Side-chain substitutions in a minibinder against a prophage protein

The target was a prophage protein from Gammaproteobacteria: MISTLKFNELEKRVVALELALTSMQRKGSVPEGMALLTTLATEMGLSTCKAEELARNCGVMIVRHGNGHAVHEAKFREAALIIIKGAKRKYGSKYWYHPLIGKFTMSVRPQL

The starting minibinder was: MSFKKQLNYLLNRLIIQAKRFLAMGGSKRDFINLMYMYLFSEKADDELSRDLKREFLRWIRNQ

All structures and effects on binding were computed, not measured.

In the first trial, Tyr38→Leu + Leu39→Arg left predicted affinity about where it started. In the binder's second helix, Tyr38 had rested against target Ala16, Leu17 and Ala20, whereas leucine reached only Leu17. Arg39 kept a backbone hydrogen bond to target Arg13 but traded nonpolar packing for a nearby like charge. Binder Phe40 gained contact with target Arg13 and Val14, perhaps compensating. The starting design was retained.

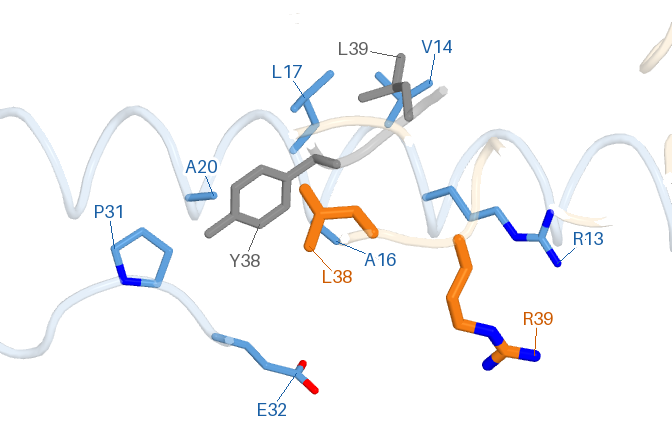
Tyr38→Leu + Leu39→Arg near target Arg13, Leu17 and Ala20, with old side chains gray, new ones orange and target residues blue. Each close-up shows one of several predicted models, with close polar atoms joined by dashes; a bond that most other predictions lack is treated as absent in the text.

Tyr9→His + Met24→Ile, both in the first helix, was predicted to be a wash. Histidine preserved the contact with target Phe7 and the hydrogen bond to Glu11, while isoleucine met target Gln25 as methionine had. Similar chemistry apparently did similar work, and neither substitution was kept.

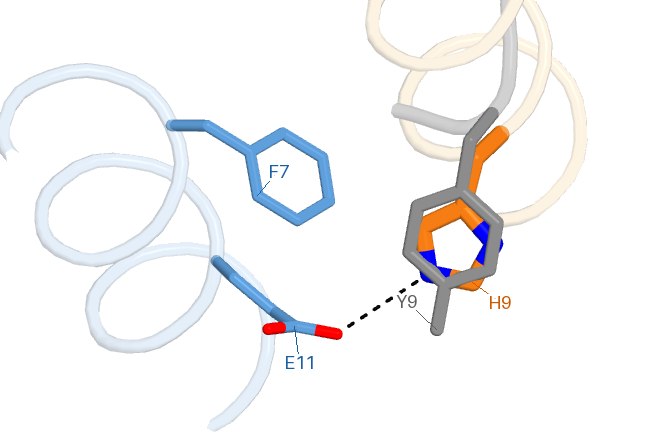
Tyr9→His beside target Phe7 and Glu11.

For Leu10→Ile + Leu34→Ile, computed binding was on par with the starting design. In the first helix, Ile10 still met target Phe7 and Leu10 but lost Glu11. In the second, Ile34 added target Leu17, Leu21 and Val63 to an existing contact with Met24. With no net advantage, the pair was set aside.

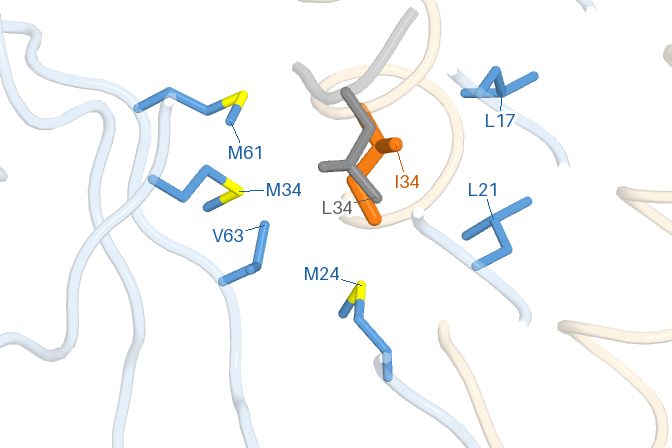
Leu34→Ile among target Leu17, Leu21, Met24 and Val63.

With Leu14→Lys + Phe21→Ser, interaction with the target was predicted to be disfavoured. In the first helix, Leu14 had grazed target Val14 and Leu17, and Phe21 had lain against target Leu21. The variant could not be placed reliably, so its contacts were unknown. Charged and polar side chains plausibly suited this nonpolar stretch poorly.

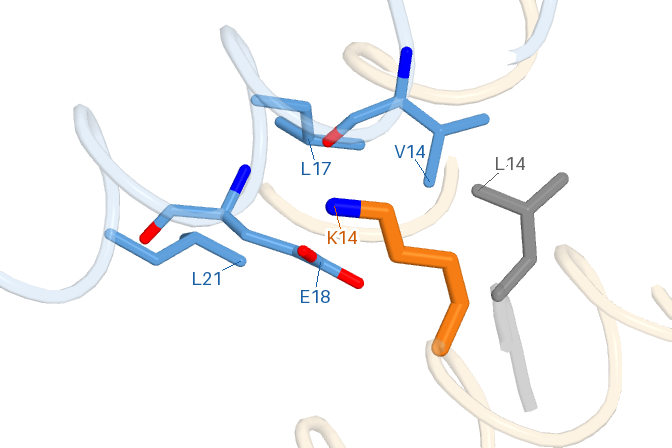
Leu14→Lys laid onto the earlier design's pose, near target Val14, Leu17, Glu18 and Leu21.

Phe21→Met + Lys53→Glu moved predicted affinity up. Methionine maintained the contact with target Leu21, while binder Gln17 gained target Leu17 and binder Leu34 gained target Leu21. Position 53, in the third helix, had no stable contact with either charge. Closer packing may have helped, but the two contributions could not be separated. This variant became the best design so far.

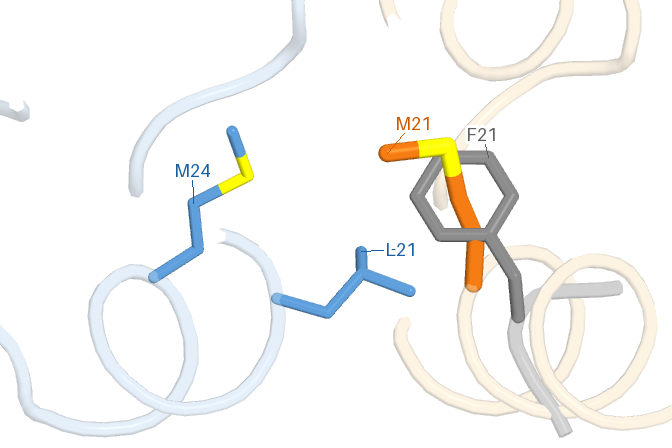
Phe21→Met beside target Leu21 and Met24.

Predicted affinity for Glu42→Pro + Ser49→Val declined from that of the best design so far. Glu42, in a binder loop, had formed a salt bridge with target Arg13 despite lying near target Glu9, and proline made no lasting contact. In the third helix, Val49 settled against target Leu10, which serine had only brushed. The lost bridge or a stiffened loop may have outweighed that gain.

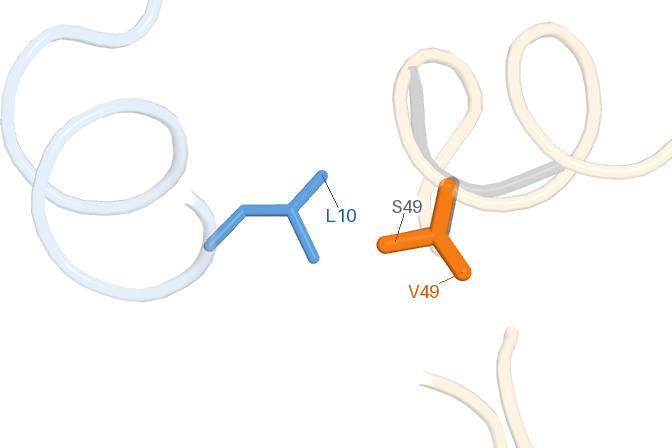
Ser49→Val near target Leu10, with the old binder laid onto the new pose.

Arg29→His + Leu48→Asp was a predicted setback. In the second helix, histidine lost arginine's hydrogen bond to the backbone of target Arg56. In the third, Leu48 had covered target Phe7 and Leu10, whereas aspartate met only Ile2. A carboxylate was probably a poor match for that hydrophobic patch, although either substitution could have been responsible.

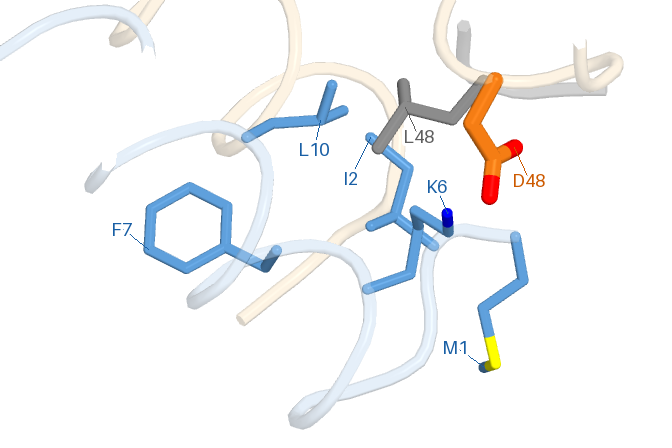
Leu48→Asp near target Ile2, Phe7 and Leu10.

For Met21→Phe + Met24→Ser, modelled binding was far stronger than that of the best design so far. The restored Phe21 lay against target Leu21, while serine gave up methionine's contacts with target Met24 and Gln25. Binder Arg20 lost its hold on target Leu21 and Thr22, but the second helix gained contacts: Asp30 hydrogen-bonded to the backbone of target Arg64, Phe31 met target Leu21, and Leu34 met target Met34. A smaller residue at position 24 may have let that helix seat better. Both substitutions were carried forward, leaving only Ser24 and Glu53 different from the start.

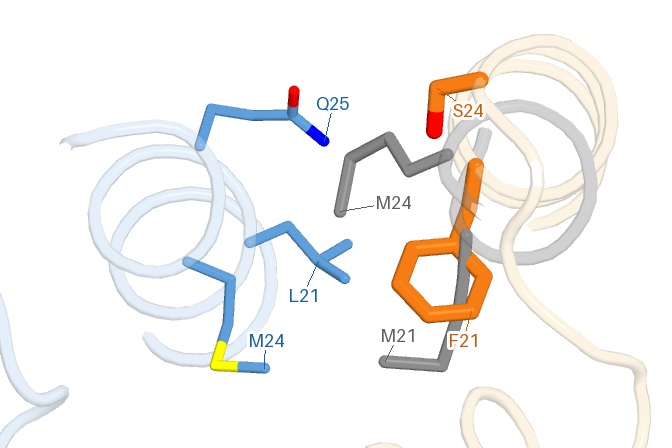
Met21→Phe + Met24→Ser beside target Leu21, Met24 and Gln25.

Under Gln17→Leu + Ser49→Lys, binding was expected to weaken. In the first helix, leucine kept glutamine's contacts with target Glu18 and Leu21 and added target Leu17. Lys49 reached target Leu10 but brought a positive charge close to Arg13. Repulsion there, or the loss of glutamine's polar amide, may have outweighed a new salt bridge between binder Arg20 and target Glu18.

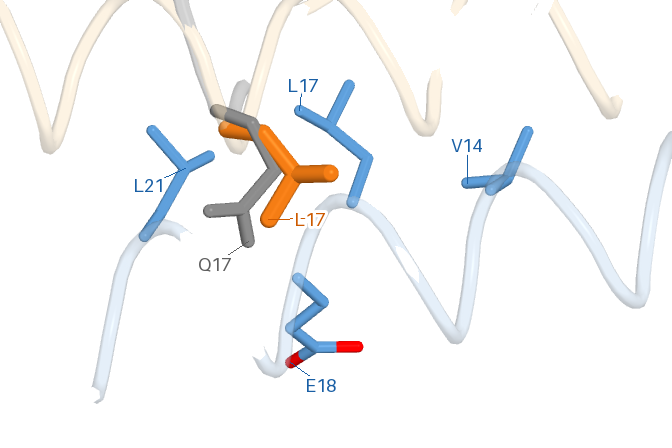
Gln17→Leu among target Val14, Leu17, Glu18 and Leu21.

Met35→Phe + Glu42→His sent computed affinity down. Position 35, in the second helix, only skimmed target Leu17 with either side chain. Histidine, like proline before it, forfeited the salt bridge to target Arg13. That loss offered the readier explanation, since binder Leu34 and Leu39 actually gained packing.

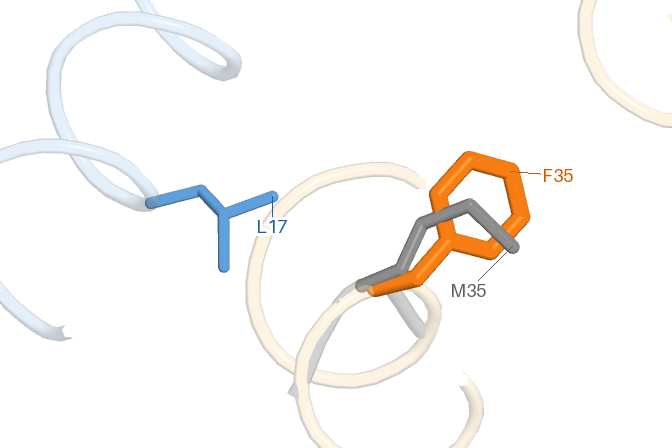
Met35→Phe beside target Leu17.

Predicted affinity for Leu34→Phe + Met35→Leu fell far below that of the best design so far. Binder Leu34 had touched target Met34 and Val63, and phenylalanine added Leu17, Leu21, Met24 and Met61. Position 35 stayed marginal, while binder Gln17 lost target Leu21. The ring may have wedged the surfaces apart, but the contacts alone did not explain so large a decline.

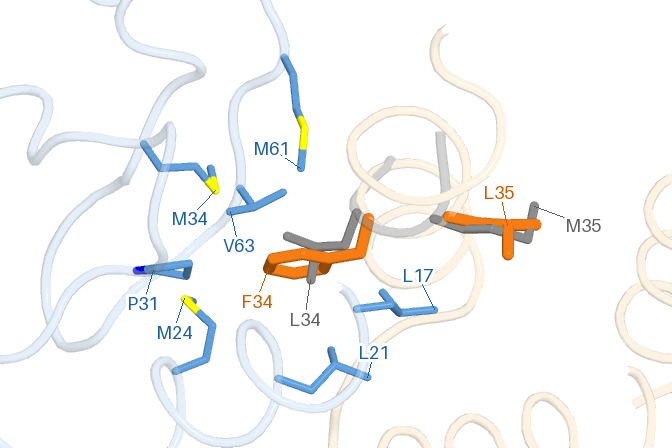
Leu34→Phe + Met35→Leu among target Leu17, Leu21, Met24, Met34, Met61 and Val63.

Phe31→Tyr + Tyr38→Gln was predicted to be a severe setback. In the second helix, Phe31 had met target Leu21, while Tyr38 had covered target Ala16, Leu17 and Ala20 and hydrogen-bonded to the backbone of Glu32. No dependable arrangement emerged for the variant. Since leucine had earlier been tolerated at position 38, added polarity at one or both sites seemed a likelier cause than loss of the ring alone.

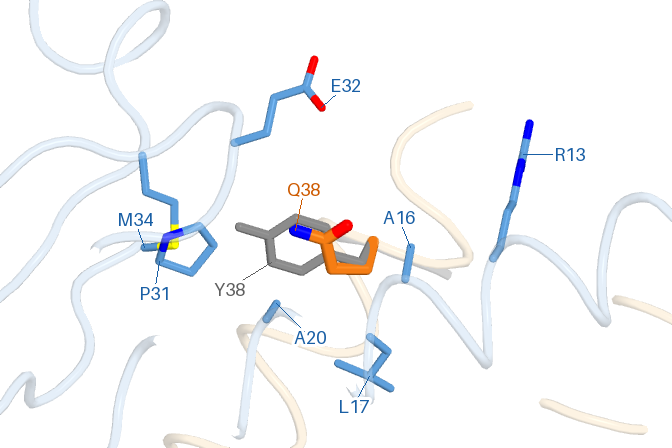
Tyr38→Gln near target Ala16, Leu17, Ala20 and Glu32.

For Gln17→Glu + Glu42→Tyr, computed binding was far weaker than that of the best design so far. Glu17 retained glutamine's packing but set a negative charge beside target Glu18. Tyr42 leaned on target Arg13 without replacing the salt bridge. Both substitutions thus appeared to worsen the match of charges.

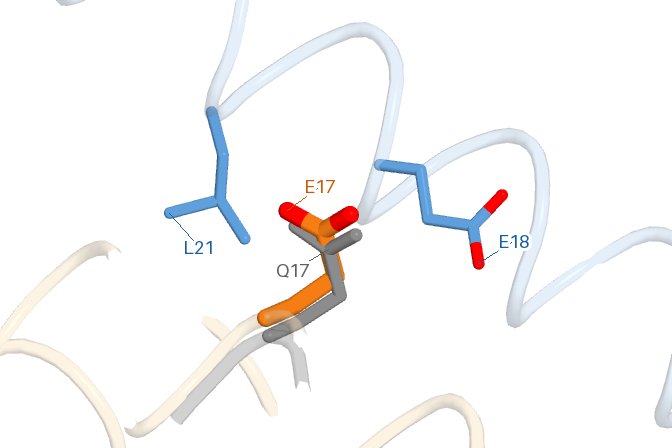
Gln17→Glu beside target Glu18 and Leu21.

With Ser24→Leu + Arg29→Lys, the modelled interaction was strongly disfavoured. Leucine restored a contact with target Gln25 that serine lacked. Arg29 had by now lain near the like charge of target Arg56, and lysine made no persistent contact. The result fitted a preference for a small residue at position 24, though a cost from replacing Arg29 could not be excluded.

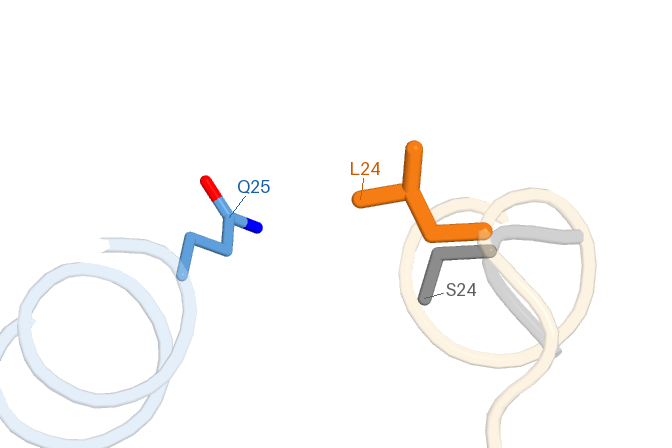
Ser24→Leu beside target Gln25.

Asn33→Tyr + Phe40→Ile drove predicted affinity sharply down. Position 33, in the second helix, touched target Met61 before and after, and loop position 40 had no steady partner in either form. Binder Leu34, however, lost target Met34 and Val63. The larger tyrosine or the altered loop may have shifted the helix away from that patch.

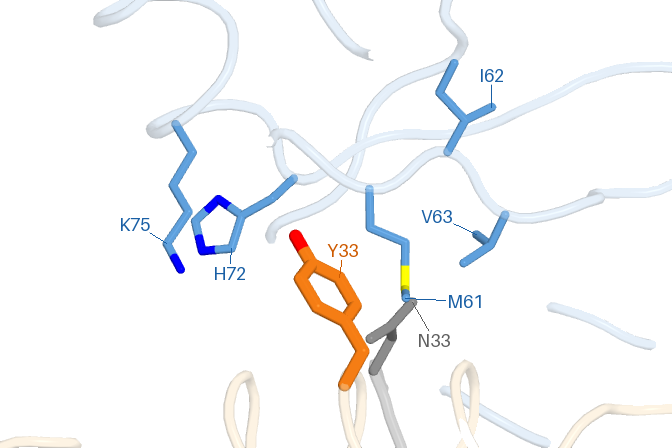
Asn33→Tyr near target Met61, Val63 and His72.

Predicted affinity for Leu10→Lys + Ser41→Glu improved on that of the best design so far. Binder Leu10 had contacted target Phe7, Leu10 and Glu11, whereas lysine lay along Glu11 and Val15 and formed a salt bridge with Glu11. Target Phe7 exchanged binder Gln6 and Tyr9 for Phe3 and Leu7, suggesting that the first helix had shifted. In the loop, Glu41 only grazed target Arg13, where serine had made no stable contact. The new bridge and repacking were plausible causes, although neither substitution was tested alone. Both were kept.

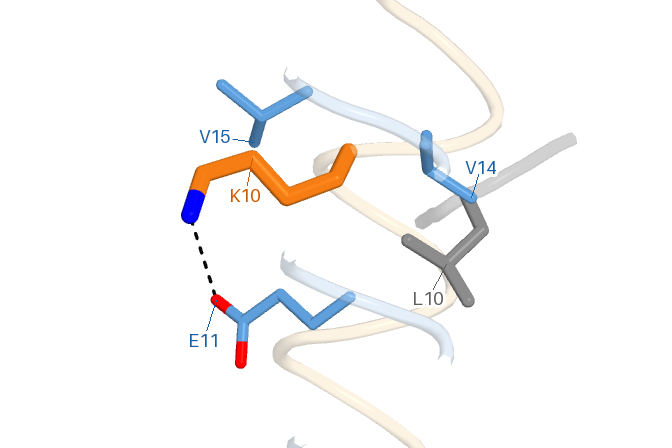
Leu10→Lys near target Glu11, Val14 and Val15, with the old binder laid onto the new pose.

The best design overall carried Leu10→Lys + Met24→Ser + Ser41→Glu + Lys53→Glu. It was predicted to bind far better than the starting design, and its interface was modelled with confidence. Its sequence was: MSFKKQLNYKLNRLIIQAKRFLASGGSKRDFINLMYMYLFEEKADDELSRDLEREFLRWIRNQ

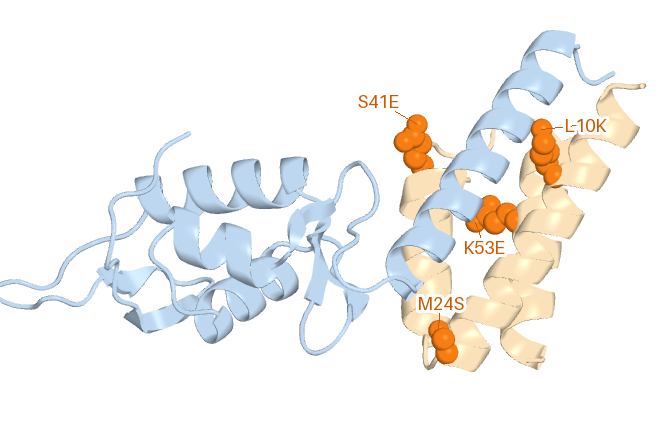
The final complex, with the target pale blue, the binder pale orange and side chains that differ from the start as orange spheres.

The predictions favoured a nonpolar face along the target's helix. Binder Phe3, Leu7 and Leu48 covered target Phe7; binder Leu14, Met35, Tyr38 and Leu39 surrounded target Leu17; and binder Phe21 and Phe31 met target Leu21. Complementary charges bordered this face, with binder Lys10, Arg13 and Asp46 pairing with target Glu11, Glu18 and Lys6, respectively. Binder Asp30, Asn33 and Met37 engaged the target's strands.

Because substitutions came in pairs, preferences at single binder positions remained inferences. The predictions favoured neutral glutamine at 17, a small residue at 24 and glutamate at 42, although the Glu42 salt bridge was not among the final contacts. They disfavoured aromatic bulk at 33 and 34, added polarity at hydrophobic positions such as 14, 21, 31, 38 and 48, an acid at 17 and a base at 49. Additional contacts alone did not reliably improve predicted binding.